The target is ferrous iron transport protein A from a Calditrichota bacterium.

Target sequence: MKTLNDLKPGEKATICGFADRDADMAYLMELGMMEGTTVTFVKSAPLGDPIEIDVRGYHLSLRRSRARAIQVAG

Starting nanobody, numbered sequentially along the chain: EVQLVESGGGLVQAGESLRLSCAASGSISSDYVMGWYRQPPGKQREGVAAILSDDSTAYAESVKGRFAISKANAKNTVYLQMNSLRPEDTAVYYCKVFQRGQSYWGQGTQVTVSS

Predicted complex (target, then binder):
């Protein structure tokens, strides 16, 4: 399953699912990270983790472990 | 029950900094999310910054690079460092805790930035 963790800088993808439903994921969904939303991979930190993502006017710095729980198509 | 106490708001001039604090008490789970929202005069409440249980963060594009969220897990406290403040940052700032499917809100602290 392709996830946010598999994207490269500049790449866009559409969220199609979530591997977990914990409090963190519920909060991200309240910010608009829902199925059908387009996200952009901006870059990874110099040490490779976390990654930076743009979505619906928010700038996210996500641990790669969190990014692996966000499934994408595109 | 979760109770939130916000502090650090005030009146400042454009370009200055403020640091907001929000202390959570009561039945705090080990798996919680804390964040800041703001309500500008005459506008809807909007998200500003959040820090997740795994230290992932989210920032509104309008504040990225100027604001920094952090937390002190031992104190169940979240901070919002607000630098390079602008008049458009004027708002009531609310702390929010989300856990176990429920949201808890602080009473809000006023931040006013004059030019």

No experiment stands behind the structures or binding outcomes that follow; all are computed predictions.

## Mutant 1: V33I

Predicted affinity after V33I stands far below that of the starting design. The binder's Val33, in CDR1, rests against target Asp24 and Tyr27, whereas the isoleucine mutant cannot be placed reliably on the target. There may be no room for an extra methyl group, and the starting sequence remains the working design.

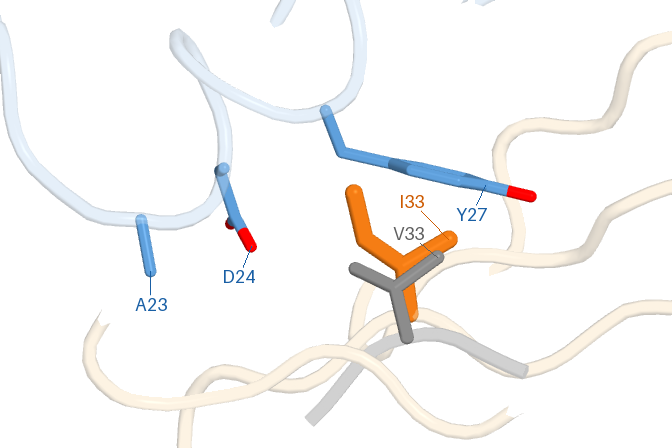
V33I beside target Ala23, Asp24 and Tyr27, with the old side chain gray, the new one orange and target residues blue. Dashes in these pictures mark polar contacts in a single prediction; some don't hold up in repeat predictions, and the text doesn't count them.

## Mutant 2: Y32K and F98M

Y32K with F98M yields a binder predicted to grip the target far more firmly. In CDR1, Tyr32 only grazes target Asp24, and Lys32 finds no lasting partner. In CDR3, Phe98 lies against target Ala23 and Ala26, while Met98 meets Ala26, Tyr27 and Glu30. The binder's Tyr37 switches its hydrogen bond from target Tyr27 to Glu30, and its Asp54 gains contact with target Arg63. Flexible methionine may follow the helix better than a rigid ring, although this mutant cannot separate the two replacements. Both enter the working design.

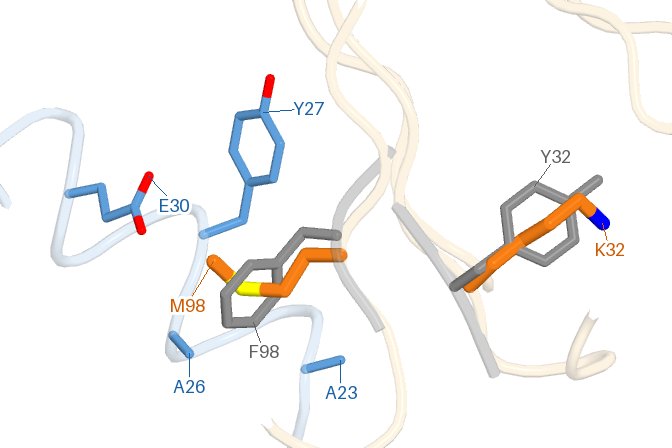
F98M and Y32K, with target Ala23, Ala26, Tyr27 and Glu30.

## Mutant 3: D54V

With D54V, the nanobody is expected to bind far more loosely, so aspartate stays. Asp54, in CDR2, contacts target Arg63 and forms a salt bridge with Arg66, though it lies near the like-charged Asp24. The valine mutant has no dependable binding mode, which could reflect either the lost charge or the new branched side chain.

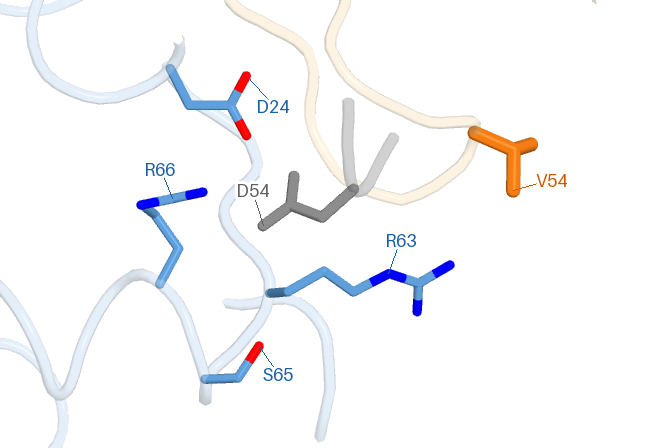
D54V laid onto the earlier design's pose, with target Asp24, Arg63, Ser65 and Arg66.

## Mutant 4: A58G

Computed affinity after A58G falls far below that of the working design. The methyl group of Ala58, in CDR2, sits against target Leu60, whereas glycine merely brushes His59 and Leu60. Contacts gained from binder Glu61 to target His59 and from binder Lys64 to target Glu52 apparently cannot replace this hydrophobic fit. Alanine is retained.

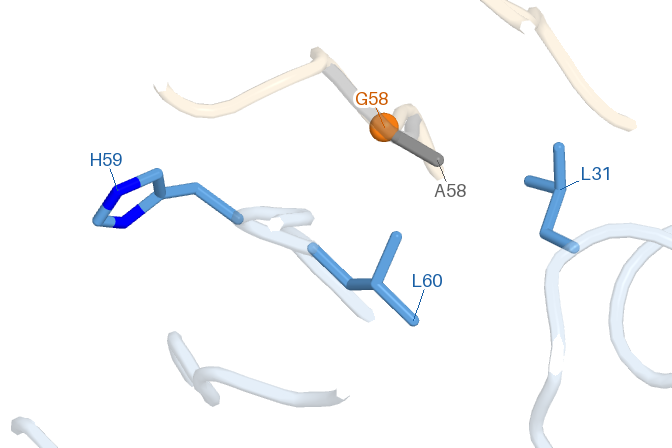
A58G, with target Leu31, His59 and Leu60.

## Mutant 5: S56G

S56G yields a binder modelled to hold the target more firmly, and it joins the working design. Ser56, in CDR2, touches target Leu62 and hydrogen-bonds to the backbone of Arg63; glycine only skims Ser61. Binder Val33 also loses contact with target Asp24. These losses do not explain the gain, though glycine may permit a more relaxed backbone.

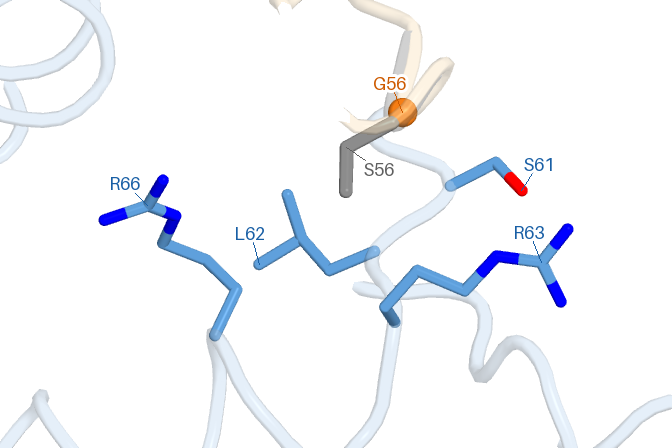
S56G, with target Ser61, Leu62, Arg63 and Arg66.

## Mutant 6: L52F and M98F

Carrying L52F and M98F, the nanobody is predicted to bind far more loosely. Leu52, in CDR2, contacts target Asp24 and Leu28, and phenylalanine adds Tyr27. At binder position 98, the ring adds target Glu30 to Ala26 and Tyr27. However, hydrogen bonds from binder Tyr37 to target Glu30 and from binder Gly47 to target Tyr58 disappear, and binder Asp31 approaches the target's acidic Asp22 and Asp24. Either ring, or both, may unseat the binder, and neither is kept.

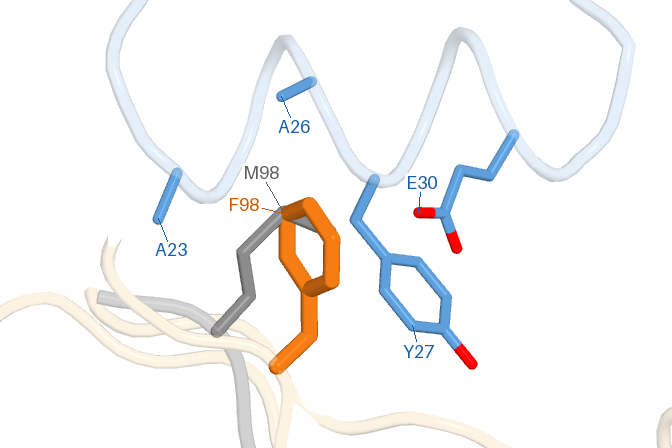
M98F, with target Ala23, Ala26, Tyr27 and Glu30.

## Mutant 7: T57W

Predicted affinity after T57W stands about level with that of the working design. Thr57, in CDR2, pairs with target Ser61 backbone to backbone. Tryptophan preserves this hydrogen bond and spreads over target Glu52, His59, Leu60 and Ser61. The added surface seems to bring little net benefit, and threonine stays.

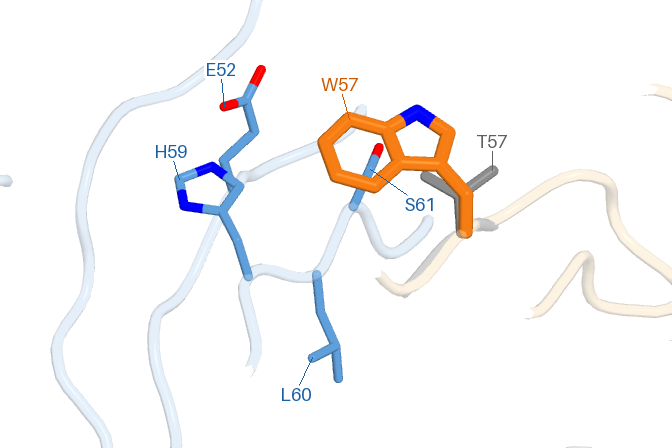
T57W, with target Glu52, His59, Leu60 and Ser61.

## Mutant 8: G56S and T57L

G56S with T57L yields a binder expected to grip far less firmly, and both are set aside. Binder Ser56 recovers its contacts with target Leu62 and Arg63, while Leu57 keeps the backbone bond to target Ser61. Undoing the favorable glycine probably accounts for part of the loss, but leucine's share is not isolated.

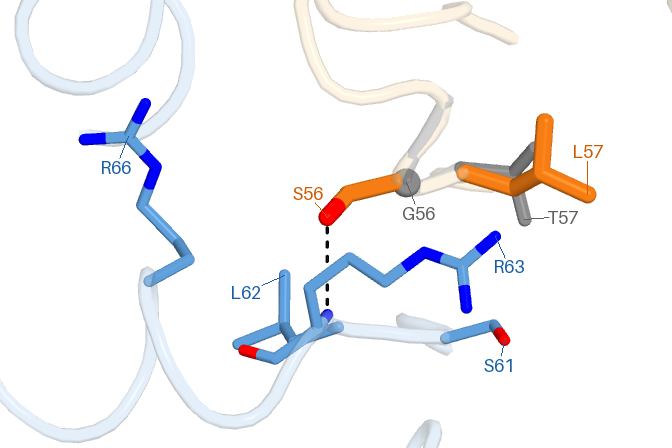
T57L and G56S, with target Ser61, Leu62, Arg63 and Arg66.

## Mutant 9: L52M

With L52M, the nanobody is computed to bind more loosely, so leucine remains. Both side chains lie against target Asp24 and Leu28, leaving the difference unexplained by contacts. Compact leucine may simply fit this helical surface at a smaller cost in flexibility.

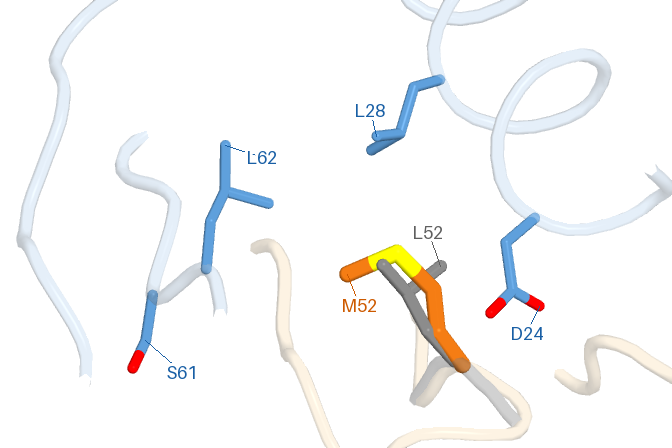
L52M, with target Asp24, Leu28, Ser61 and Leu62.

## Mutant 10: G35E and T57N

Modelled affinity after G35E and T57N lies far below that of the working design. Binder Asn57 maintains the backbone bond to target Ser61. In CDR1, Gly35 scarcely reaches target Tyr27; glutamate presses against that ring but brings negative charge near Glu30. Binder Tyr37 loses its hold on both target residues, and binder Gly47 loses its bond to target Tyr58. Crowding and repulsion are plausible causes, although asparagine may contribute. Neither replacement is retained.

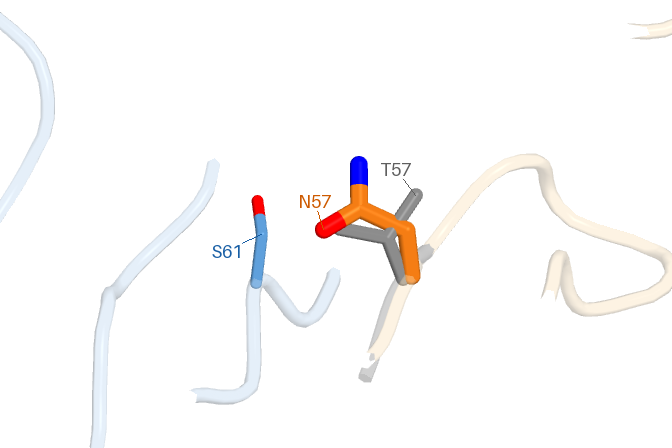
T57N, with target Ser61.

## Mutant 11: D54G

D54G yields a binder predicted to grip about as firmly as the working design, which keeps aspartate. Glycine gives up the contact with target Arg63 and the salt bridge to Arg66, but also removes a like charge near Asp24, and these effects may cancel. The earlier result with valine therefore more likely reflects its shape than the missing salt bridge alone.

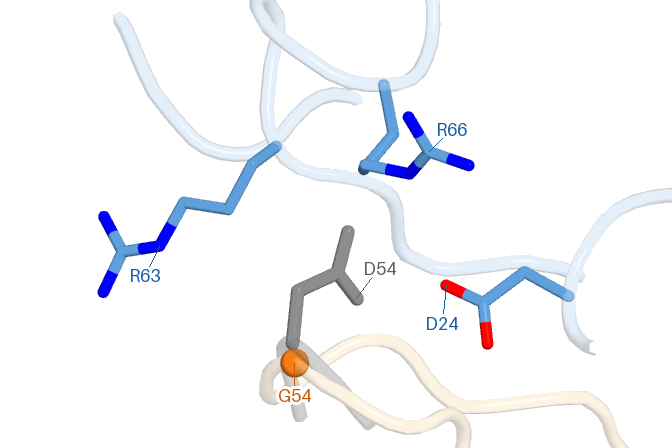
D54G, with target Asp24, Arg63 and Arg66.

## Mutant 12: G35L

With G35L, the nanobody is expected to bind far more loosely, and the replacement is dropped. Leucine reaches target Tyr27 more fully than glycine, but again binder Tyr37 parts from target Tyr27 and Glu30, and binder Gly47 from target Tyr58. Since a neutral residue reproduces the disruption seen with glutamate, bulk appears sufficient to cause it.

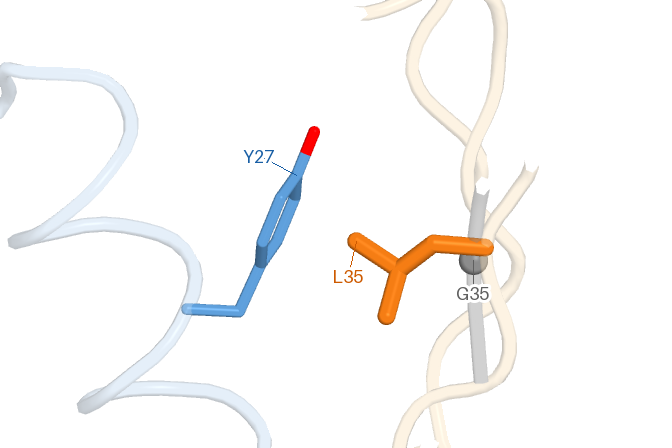
G35L, with target Tyr27.

## Mutant 13: G56T

Computed affinity after G56T stands far below that of the working design, so glycine stays. Threonine exchanges a faint contact with target Ser61 for packing against Leu62. Nearby, binder Asp54 leaves target Arg63 and gains a backbone hydrogen bond to Asp24. Together with the serine results, this suggests that the loop sits best without a side chain at position 56.

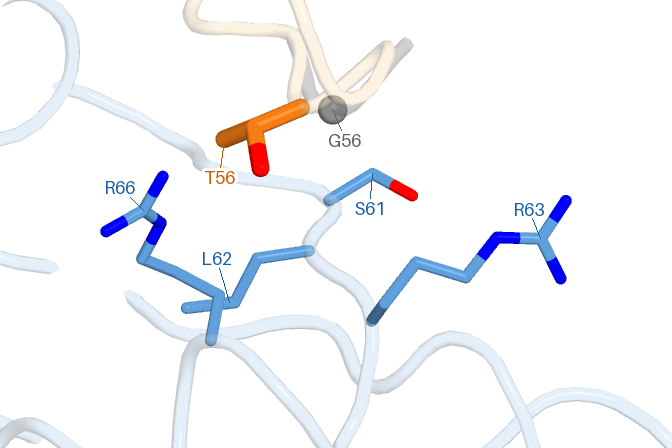
G56T, with target Ser61, Leu62, Arg63 and Arg66.

## Mutant 14: G35P

G35P yields a binder predicted to grip more firmly, and it enters the working design. Proline settles against target Tyr27, which glycine hardly reaches, as binder Tyr37 and Lys96 lose contact with that ring. Binder Asp31 gains a hydrogen bond to the backbone of target Ala23, though it also meets the like-charged Asp22. Unlike leucine, proline spares the hydrogen bonds to target Glu30 and Tyr58, so its compact ring seems to fill the space without crowding it.

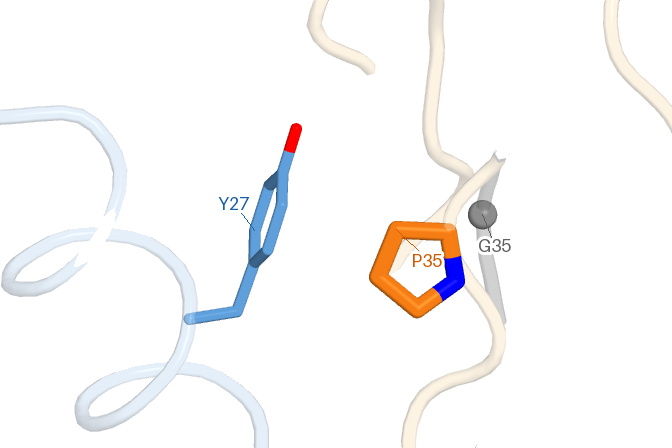
G35P, with target Tyr27.

## Mutant 15: L52K

With L52K, the nanobody is modelled to bind far more loosely, and leucine is kept. Binder Leu52 now nestles against target Asp24, Tyr27 and Leu28, whereas the lysine mutant gives no trustworthy complex. Burying a charge in this largely hydrophobic patch probably costs more than pairing with Asp24 could return.

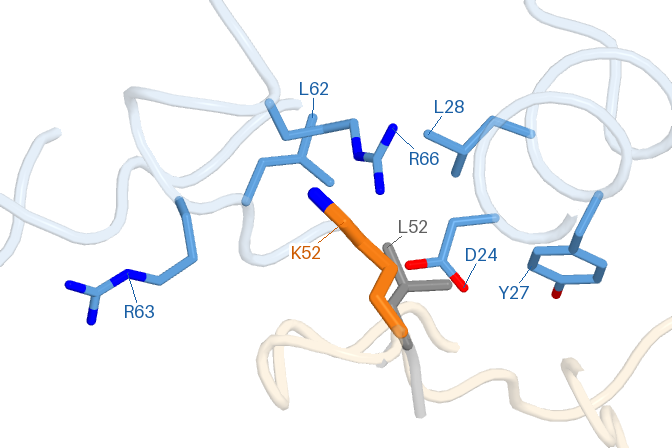
L52K laid onto the earlier design's pose, with target Asp24, Tyr27, Leu28, Leu62, Arg63 and Arg66.

## Mutant 16: Y59F

Predicted affinity after Y59F is roughly level with that of the working design, which retains tyrosine. Either residue at this CDR2 position bonds through its backbone to the backbone of target His59, so the hydroxyl group appears dispensable.

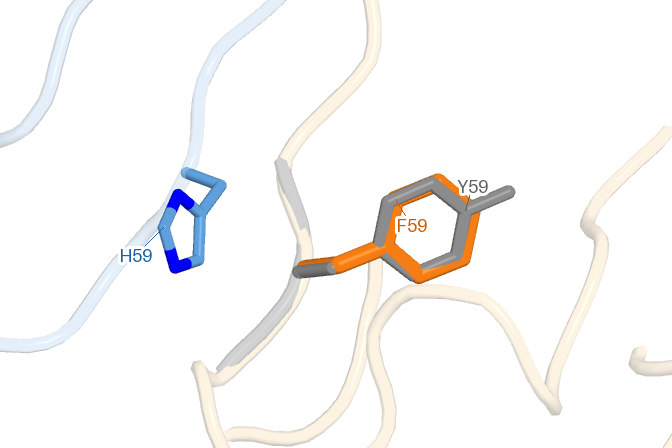
Y59F, with target His59.

## Mutant 17: P35F

P35F yields a binder expected to hold the target far less firmly, so proline stays. Binder Pro35 fits against target Tyr27, but with phenylalanine no convincing bound arrangement emerges. This agrees with the size limit inferred from glutamate and leucine.

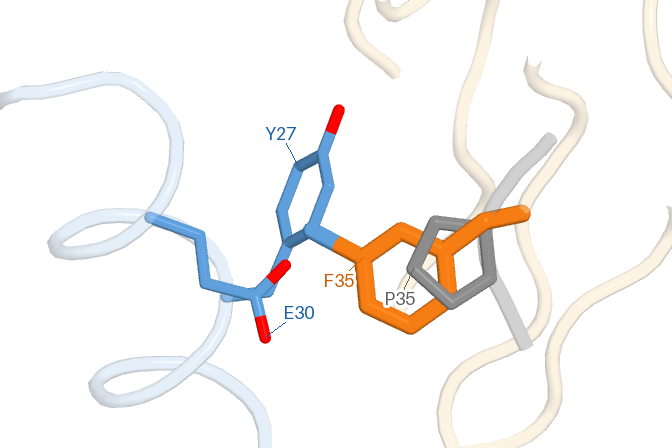
P35F, with target Tyr27 and Glu30.

## Mutant 18: M98I

With M98I, the nanobody is computed to bind much like the working design, and methionine is retained. Binder Met98 spans target Ala26, Tyr27 and Glu30, while isoleucine contacts only Tyr27. A nonaromatic, hydrophobic side chain against that ring may be all this position needs.

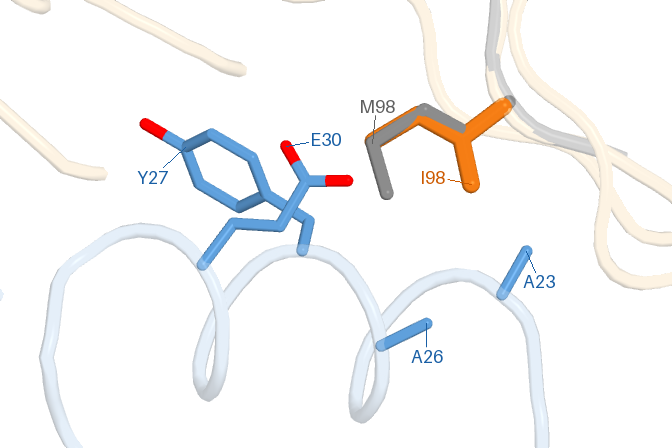
M98I, with target Ala23, Ala26, Tyr27 and Glu30.

## Mutant 19: K32Y

Modelled affinity after K32Y stands about level with that of the working design, so lysine stays. Both residues only graze target Ala23 and Asp24. Because restoring the original tyrosine changes little, F98M probably supplies the gain in mutant 2, although this comparison is made in a later background.

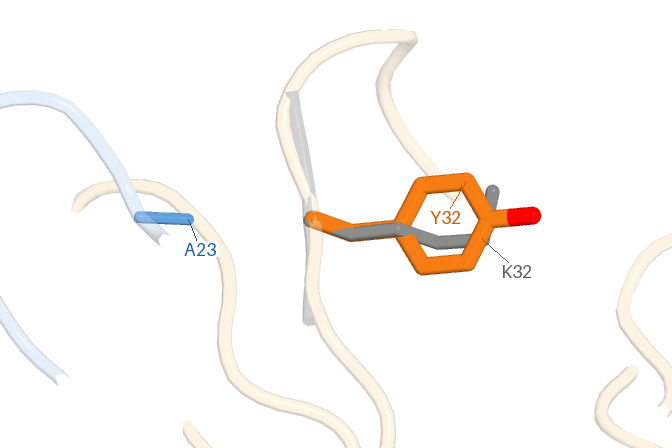
K32Y, with target Ala23.

## The final design and the target's preferences

The best design overall carries Y32K, G35P, S56G and F98M. Its interface is modelled with confidence, and its predicted binding is far stronger than that of the starting nanobody.

Final sequence: EVQLVESGGGLVQAGESLRLSCAASGSISSDKVMPWYRQPPGKQREGVAAILSDDGTAYAESVKGRFAISKANAKNTVYLQMNSLRPEDTAVYYCKVMQRGQSYWGQGTQVTVSS

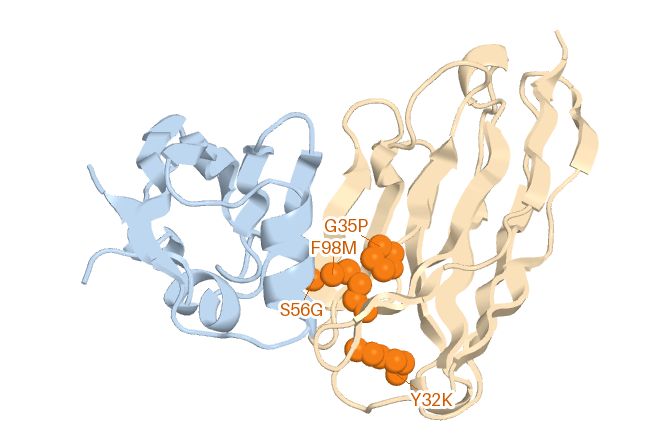
The whole final complex, with the target pale blue, the binder pale orange and side chains that differ from the start as orange spheres.

The predictions favor a binder that surrounds Tyr27 on the target's helix with modestly sized hydrophobic side chains: valine at 33, proline at 35, alanine at 50, leucine at 52 and methionine or isoleucine at 98. At the rim, binder Tyr37 and Lys96 engage target Glu30, and binder Ser53 bonds to target Asp24, although these three binder residues, like Ala50, are untested by replacement.

Along the target's strand, the modelled interface relies on backbone hydrogen bonds from binder positions 57, 59 and 61 to target Ser61, His59 and Gly57, respectively. Tryptophan is tolerated at binder position 57 and phenylalanine at 59, while the predictions favor glycine at 56 and an alanine at 58 to meet target Leu60.

The predictions argue against extra bulk at binder positions 33 and 35, serine or threonine at 56, valine at 54, methionine or lysine at 52, and probably phenylalanine at 98. They favor a close fit that preserves the hydrogen bonds to target Glu30 and Tyr58 over larger side chains that merely add contact.